The target was the plasmid stabilization system protein from Pirellulaceae, possibly a single domain of it, and the binder was an antibody Fv made of a VH and a VL. Proteins with this name usually belong to toxin-antitoxin systems.

Target sequence: MSRYLLSHSANANLDEIAGDASNAVAILEALHNTFQVLANHPGVGTLREDLLPGIRVFSPPRPANNYVIFFYPISGGIEVAAVIHGSRDWISMFTDGFRPKKS

Starting design, VH and VL: VH: QVQLQESGPGLVKPSETLSLTCTVSGGSILRMIYYWGWIRQPPGKGLEWIGSIDFIQKTNYNPSLKSRVTISVDTSKNQFSLKMNSMTAADTAVYYCARLKDPYMEIRPNGQNLYIDYWGQGTLVTVSS VL: QSALTQPPSVSGAPGQRVAISCTGSSANIGADNDVHWYQQLPRTAPKLLIYGNSERASGVPDRFSGSQSGTSASLVITGLQPEDEADYFCQSWDDSLNAHVFGTGTKVTVL

Computed backbone of the complex, before any changes:
Amino acid sequence: MSRYLLSHSANANLDEIAGDASNAVAILEALHNTFQVLANHPGVGTLREDLLPGIRVFSPPRPANNYVIFFYPISGGIEVAAVIHGSRDWISMFTDGFRPKKS
Amino acid sequence: QVQLQESGPGLVKPSETLSLTCTVSGGSILRMIYYWGWIRQPPGKGLEWIGSIDFIQKTNYNPSLKSRVTISVDTSKNQFSLKMNSMTAADTAVYYCARLKDPYMEIRPNGQNLYIDYWGQGTLVTVSS
Amino acid sequence: QSALTQPPSVSGAPGQRVAISCTGSSANIGADNDVHWYQQLPRTAPKLLIYGNSERASGVPDRFSGSQSGTSASLVITGLQPEDEADYFCQSWDDSLNAHVFGTGTKVTVL
Repeated sequence: MSRYLLSHSANANLDEIAGDASNAVAILEALHNTFQVLANHPGVGTLREDLLPGIRVFSPPRPANNYVIFFYPISGGIEVAAVIHGSRDWISMFTDGFRPKKS
Repeated sequence: QVQLQESGPGLVKPSETLSLTCTVSGGSILRMIYYWGWIRQPPGKGLEWIGSIDFIQKTNYNPSLKSRVTISVDTSKNQFSLKMNSMTAADTAVYYCARLKDPYMEIRPNGQNLYIDYWGQGTLVTVSS
Repeated sequence: QSALTQPPSVSGAPGQRVAISCTGSSANIGADNDVHWYQQLPRTAPKLLIYGNSERASGVPDRFSGSQSGTSASLVITGLQPEDEADYFCQSWDDSLNAHVFGTGTKVTVL
């Protein structure tokens, strides 16, 4: 039943992971499985209204644990807004007016 | 620019197994939004979808062919493959490899509503009596 | 019985309008499954023309347009050109067959 939609920004983030990460297959599979879990249980993520209206965040398990997932609940699942490496200063990105591109 | 190229034998004996490989260049096979598939066309006739495989090797096969078909992926070679058992004269066709995607970048459990954005050049496979 | 039926052929003179129907059912086009269209020039692989019912692929002239209504779809070529002489196929997902299905194909002849 669950489905997830990738925004253009999220797809670009995943393309970077596919090209840069030494264990990309395992990381992408972990992200995929996490998106499916979030699509079934969108309320599990932490609501971060301070970043963007309605946006939720979630930290995936190993081996994707160095990434942060940004998403919105939608009818029948979620829309993945961004997947950003935790080493980036993503908090200040949102305070500087970052807006993930929707699909 | 992504390019797909089929390789394999053009002649297969009846009852034997067809084995084809598609080499993907200009882009990585390891992408969540893409599915990699096989489609065939008997000479002078229409198109038939055989099946597809995604980046985590989940397959979806045409139920009419499912008992004879195996599609696999080799990410280290950026390739995917078709094996089709028990070939007969009715299986003589041009075989195309293809890249498929959803118009809306939506990931659904069964990979419905996909279109083919890139086709290989096709390879004729003849099943000789 | 094909799941998607097209006329075997249509023809027109250069500059004319031709339309190609793709007739489906409640199991495919009527189940809110999109229709996609491919052009196949002689002795070549098919090429994407229209996806998502009406979106033109990159490089496809705007004289090609697609539409969907009910259980049917249509591809329209305006300003018909000699290079449009080809076979055209529609495609959709069929919920009953659990398969991507292609139309029977239409040969467009430019007179």

Residues are numbered sequentially along each chain. All the structures here, and every verdict on binding, were computed; nothing was measured.

The site combined a strand, R3 to L6 of the target, with nearby helical residues. Three target features mattered to a binder: a greasy helical patch (L14, V25, L28, L31, F35) with H32 beside it, charged residues (R3, D15, E29), and the exposed backbone of the strand.

The starting design met this surface with its VH alone. In CDR-H1, L30 touched V25 and L28, R31 formed a salt bridge with D15, M32 sat among L14, L28, L31, H32 and F35, and I33 touched N11. In CDR-H2, F55 lay against L28 and H32, and I56 against E29 and H32. In CDR-H3, M105 and I107 made backbone hydrogen bonds with L6 and Y4, while E106 between them formed a salt bridge with R3. The VL made no direct contact.

Mutations were tried in turn on the best design so far, called the reference. A mutant predicted to bind better became the new reference; otherwise the reference stayed.

The first mutation was F55Y in CDR-H2 of the VH. F55 rested on target residues L28 and H32, and tyrosine kept the ring while adding a polar hydroxyl. F55Y vs. the reference, predicted binding: advantage to the reference, which was kept. The model did not place Y55 reliably, so its contacts could not be read. The likely cost was a polar group brought to a largely greasy contact.

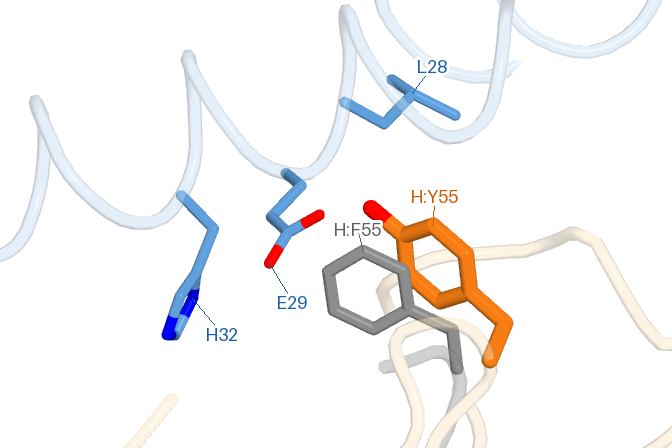
VH F55Y near target residues L28, E29 and H32, with the old side chain in gray, the new one in orange and the target in blue. The close-ups each come from a single predicted structure, whose polar contacts are dashed; the discussion ignores those that don't recur across predictions.

The next mutant carried I107Y in CDR-H3. I107 held target Y4 in two ways, through a backbone hydrogen bond and through side-chain contact. In this model, I107Y appeared to leave the binder far better at binding the target, and it became the new reference. The backbone bond to Y4 survived, and Y107 touched both Y4 and H32. Nearby, I33 moved its contact from N11 to L6. The larger aromatic side chain probably helped by covering more of the target, H32 included.

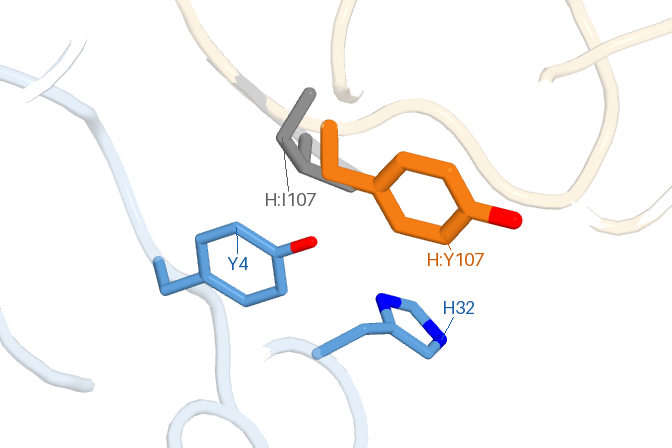
VH I107Y beside target residues Y4 and H32.

M105L followed, two positions earlier in the same loop. M105 made a backbone hydrogen bond with target L6 and touched L6 and N11 with its side chain. The computed comparison suggested better binding to the target for M105L, which was carried forward. L105 kept the backbone bond and the contact with L6, but touched H8 rather than N11, and M32 gained a contact with L31. Leucine is as greasy as methionine and close to it in size, which fits the retained contact with L6; the contacts do not clearly explain the gain.

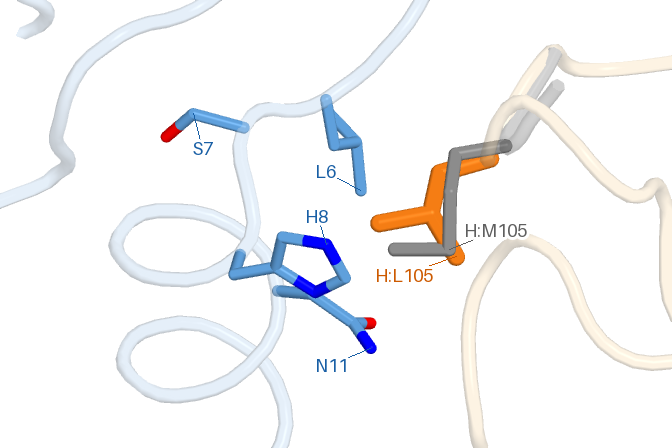
VH M105L near target residues L6, S7, H8 and N11.

K58S was a mutation in CDR-H2, away from the contact surface. K58 had no steady contact with the target, and the change replaced a long, positively charged side chain with a small polar one. The K58S mutant was built from the reference; toward the target, it was predicted to be the weaker binder, so the reference stood. S58 had no steady contact either, and the contacts do not explain the loss.

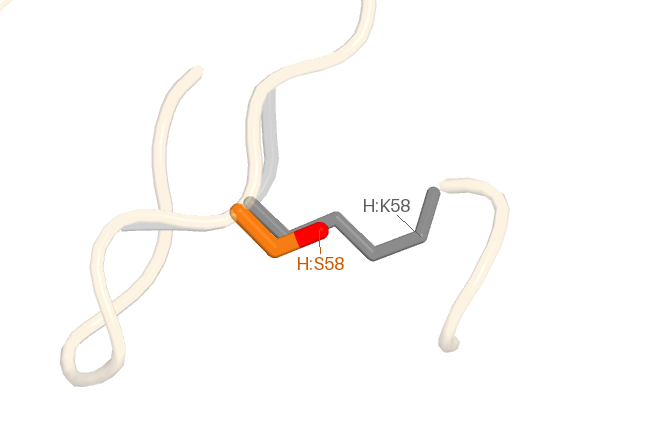
VH K58S, with no target residue close enough to be drawn.

Two mutations came together in the next mutant: L30F in CDR-H1 and L105V in CDR-H3. L30 touched A24, V25 and L28 of the target, while L105 held L6 by its backbone and touched L6 and H8 with its side chain. Relative to the reference, the pair made the predicted interaction with the target much weaker, and it was dropped. Neither new residue was placed with confidence. One side chain had grown and the other had shrunk, so either change may have disturbed the fit, and the result cannot be assigned to one of them.

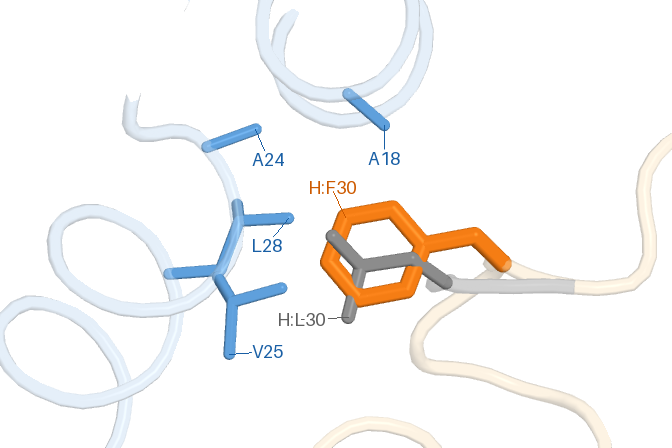
VH L30F near target residues A18, A24, V25 and L28.

R31F tested the charged position in CDR-H1. R31 touched target D15 and formed a salt bridge with it; phenylalanine offered a ring without charge. Carrying R31F, the complex appeared far less stable in the model than the reference, which was retained. F31 did touch D15 and A18, but the salt bridge was gone. L30 also lost A24 and L28, and M32 lost Y4. The most likely reason is that an uncharged ring could not replace the arginine's attraction to an acidic residue.

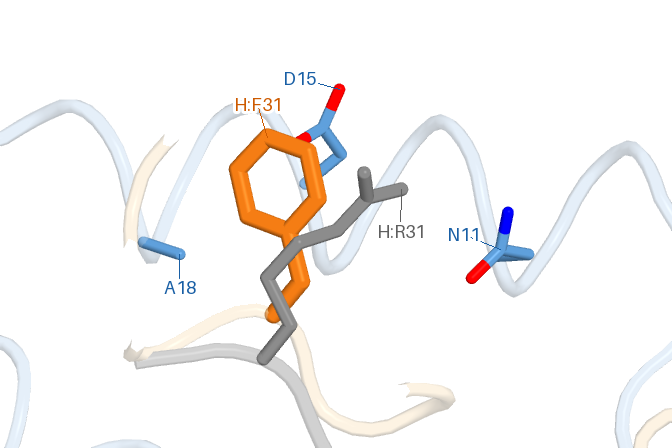
VH R31F near target residues N11, D15 and A18.

P109L lay in CDR-H3, just beyond the residues that met the strand. P109 had no steady contact with the target. P109L vs. the reference, predicted binding: advantage to the reference, so the proline stayed. L109 found no steady contact either, and nothing in the contacts accounts for the loss.

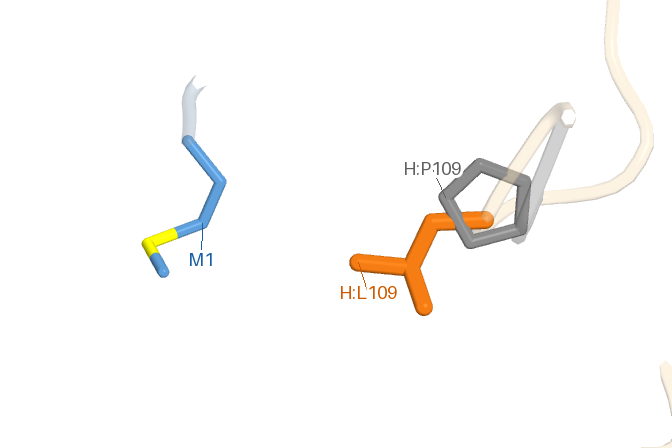
VH P109L, with target residue M1 nearby.

F55T returned to the CDR-H2 phenylalanine, which in the current reference touched L28, E29 and H32 of the target. Threonine is smaller, more polar and lacks a ring. In this model, F55T appeared to leave the binder far worse at binding the target, and the reference was unchanged. T55 kept no steady contact, and M32 lost Y4, L31 and F35. The simplest inference is that threonine was too small to fill the space left by phenylalanine.

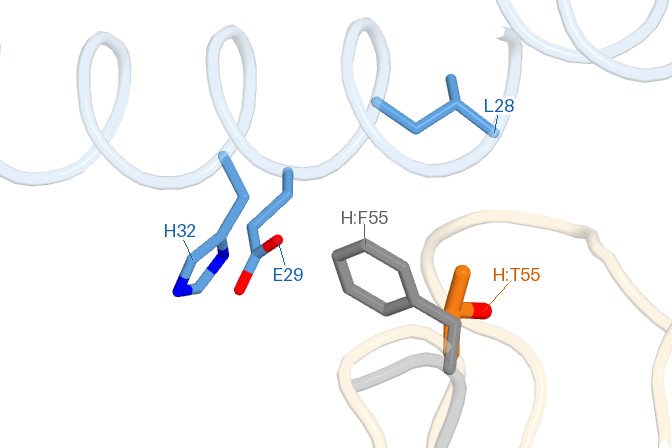
VH F55T near target residues L28, E29 and H32.

Y34D in CDR-H1 and Y115V in CDR-H3 were introduced as a pair. Y34 made a hydrogen bond to target N11, whereas Y115 had no steady contact. The computed comparison suggested better binding to the target for the pair, and both mutations were carried forward. D34 and V115 made no steady contacts of their own, so the bond to N11 was lost. L30 gained A18, while R31 no longer rested against D15 beyond their salt bridge. These small shifts do not explain the gain, nor do they show which mutation produced it.

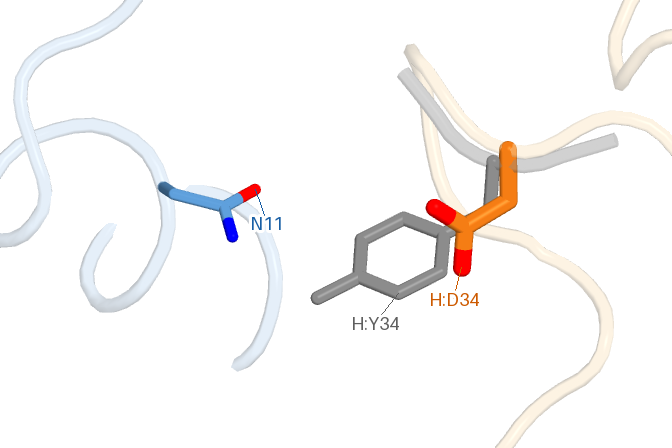
VH Y34D near target residue N11.

Y104G removed a whole side chain from CDR-H3. Y104 sat at the margin of the site, with only slight contact to L5 and L6 of the target. The Y104G mutant was built from the reference; toward the target, it was predicted to be neither stronger nor weaker, and the reference was kept. G104 had the same marginal contacts, plus a slight one with target S103. A side chain that contributed so little could probably be lost at little cost.

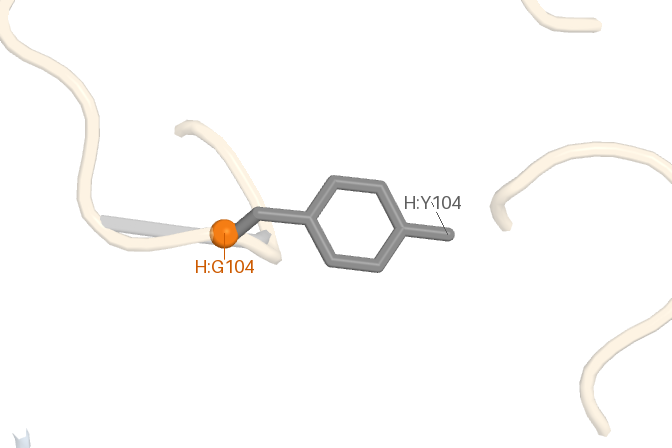
VH Y104G, with no target residue close enough to be drawn.

The next mutant combined F55N in CDR-H2 with E106W in CDR-H3. F55 touched L28, E29 and H32 of the target; E106 touched R3 and L5 and formed a salt bridge with R3. Relative to the reference, the pair made the predicted interaction with the target much weaker, and neither mutation was kept. The model gave no dependable placement for N55 or W106. Asparagine is small and polar where a greasy ring had been, and tryptophan has no charge to pair with R3. Both changes plausibly hurt, but their shares cannot be separated.

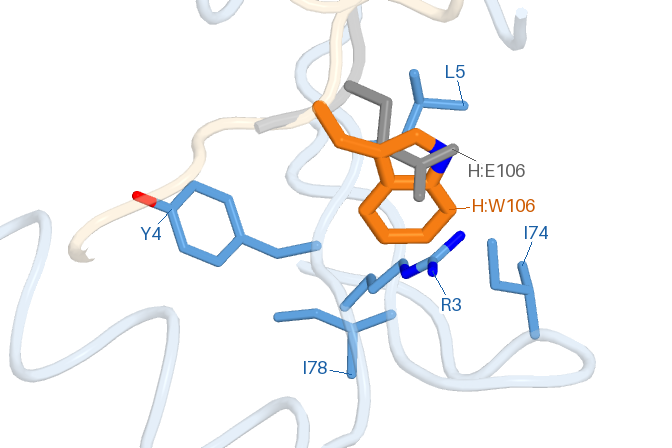
VH E106W near target residues R3, Y4, L5, I74 and I78.

M32K in CDR-H1 was paired with Y104I in CDR-H3. M32 was the most deeply engaged residue, touching Y4, L14, L28, L31, H32 and F35 of the target, while Y104 only grazed L5 and L6. Carrying both mutations, the complex appeared far less stable in the model than the reference, which stayed in place. Neither new side chain was positioned reliably. A positive charge among mostly greasy residues is the likelier problem, although the pair does not prove it.

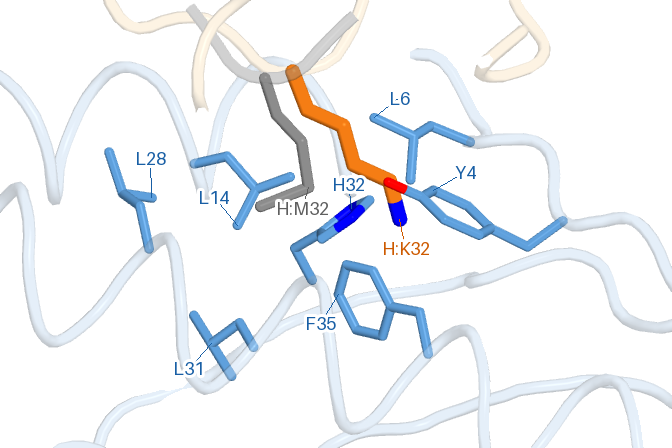
VH M32K laid onto the earlier design's pose, with target residues Y4, L6, L14, L28, L31, H32 and F35.

M32V then changed the same methionine alone, to a smaller side chain that was still greasy. The contacts at stake were the same six. M32V vs. the reference, predicted binding: a tie, so the reference kept its methionine. V32 touched only L14 and L28. Remaining greasy may have offset the lost contacts, which suggests that their number alone did not decide the result.

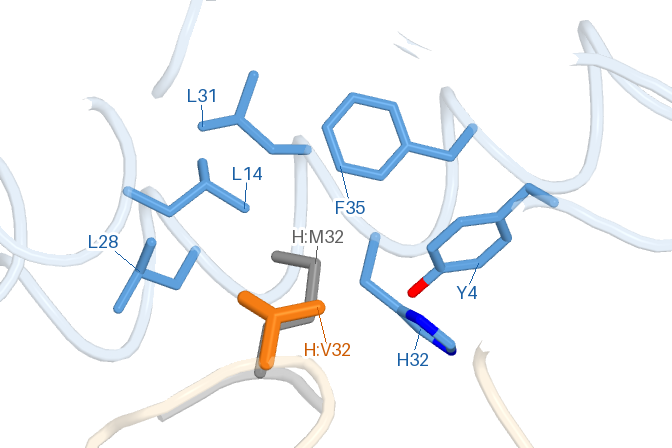
VH M32V near target residues Y4, L14, L28, L31, H32 and F35.

F55P placed a compact, ringed but non-aromatic residue in CDR-H2, where F55 touched L28, E29 and H32 of the target. In this model, F55P appeared to leave the binder far worse at binding the target, and it was not adopted. P55 had no steady contact, and M32 lost Y4. Proline is greasy but much smaller than phenylalanine, so the missing bulk probably mattered.

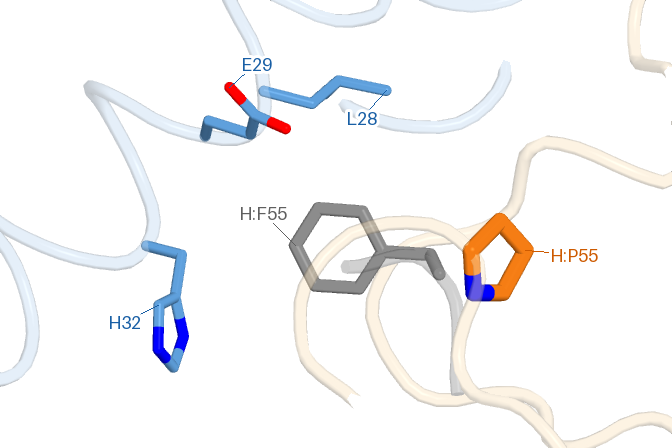
VH F55P near target residues L28, E29 and H32.

M32W in CDR-H1 came with Y107I in CDR-H3, the latter restoring the starting residue. M32 still touched its six target residues, and Y107 held Y4 by its backbone while its side chain touched Y4 and H32. The computed comparison suggested much poorer binding to the target for the pair, and the reference remained. Neither W32 nor I107 was placed with confidence. Tryptophan may have been too large for the methionine's place, and isoleucine gave up the aromatic ring; the two effects cannot be told apart.

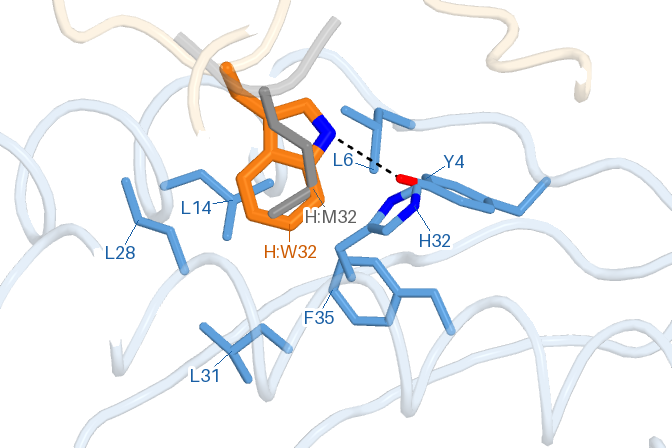
VH M32W near target residues Y4, L6, L14, L28, L31, H32 and F35.

The next mutant had one mutation in each chain: K101T at the start of CDR-H3 in the VH, and A57P in CDR-L2 of the VL. Neither K101 nor A57 had a steady contact with the target. The double mutant was built from the reference; toward the target, it was predicted to be the stronger binder, and both mutations were carried forward. T101 and P57 made no steady contacts. Elsewhere, T75 in the VH framework gained V25, L30 lost A18 and F55 lost H32. This mixed exchange does not explain the improvement, and credit cannot be divided between the chains.

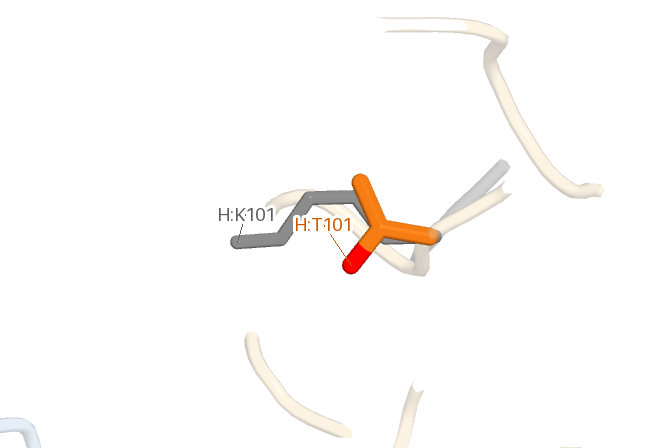
VH K101T, with no target residue close enough to be drawn.

I33V trimmed a greasy side chain in CDR-H1 that touched target L6. Relative to the reference, I33V made the predicted interaction with the target neither stronger nor weaker, and isoleucine stayed. V33 still touched L6, and P109 gained a contact with M1. Valine was probably greasy enough and large enough to hold the same neighbor.

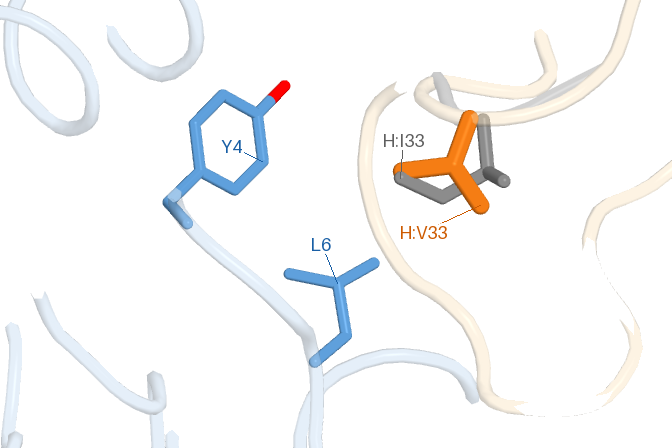
VH I33V near target residues Y4 and L6.

The best design was therefore the reference that had gained K101T and A57P. It also carried I107Y, M105L, Y34D and Y115V, and it was predicted to bind far better than the starting design.

Final design, VH and VL: VH: QVQLQESGPGLVKPSETLSLTCTVSGGSILRMIDYWGWIRQPPGKGLEWIGSIDFIQKTNYNPSLKSRVTISVDTSKNQFSLKMNSMTAADTAVYYCARLTDPYLEYRPNGQNLVIDYWGQGTLVTVSS VL: QSALTQPPSVSGAPGQRVAISCTGSSANIGADNDVHWYQQLPRTAPKLLIYGNSERPSGVPDRFSGSQSGTSASLVITGLQPEDEADYFCQSWDDSLNAHVFGTGTKVTVL

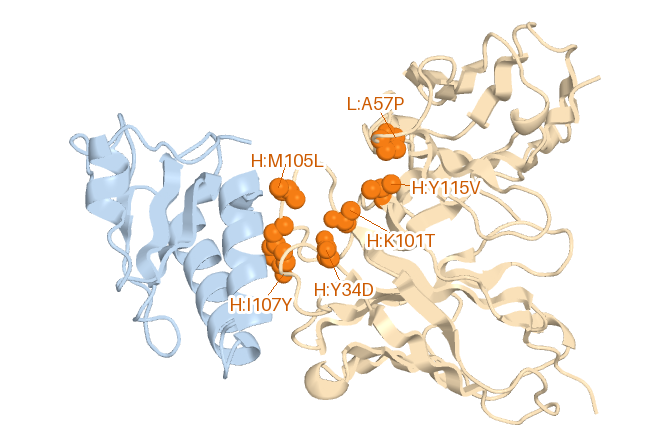
The whole final complex, with the target in pale blue, the binder in pale orange and the side chains that differ from the start as orange spheres.

What the predictions favor is a VH that covers the greasy helical patch, pairs its charges and holds the strand by its backbone. Position 55 gave the clearest lesson: phenylalanine was preferred over tyrosine, threonine and proline, each tested alone, so the place calls for a large, greasy aromatic without an added polar group. Asparagine also did badly there, but only alongside E106W.

Position 32 favors a greasy side chain of moderate size. Methionine and valine were predicted to be equivalent, while lysine and tryptophan appeared only in failing pairs and are best treated as probable risks. At position 33, isoleucine and valine served equally well against L6. L30 is worth keeping against V25 and L28, although its replacement by phenylalanine was never tested alone.

Position 31 needs a positive charge for D15; an uncharged aromatic was predicted to be costly. E106 offers the matching negative charge for R3, and its loss is best avoided, with the caution that E106W was tested only with F55N.

Along the strand, the backbone bonds to Y4 and L6 are worth preserving. Position 107 favors tyrosine, which reaches both Y4 and H32, and position 105 favors leucine over methionine. Valine at 105 remains doubtful, since it was seen only with L30F.

Residues outside the contact surface still deserve care. K58 and P109 were predicted to be better left alone, whereas Y104 tolerated glycine. The pairs Y34D with Y115V and K101T with A57P were favored for reasons the contacts do not reveal, so they are better kept as pairs than read as rules about any single position.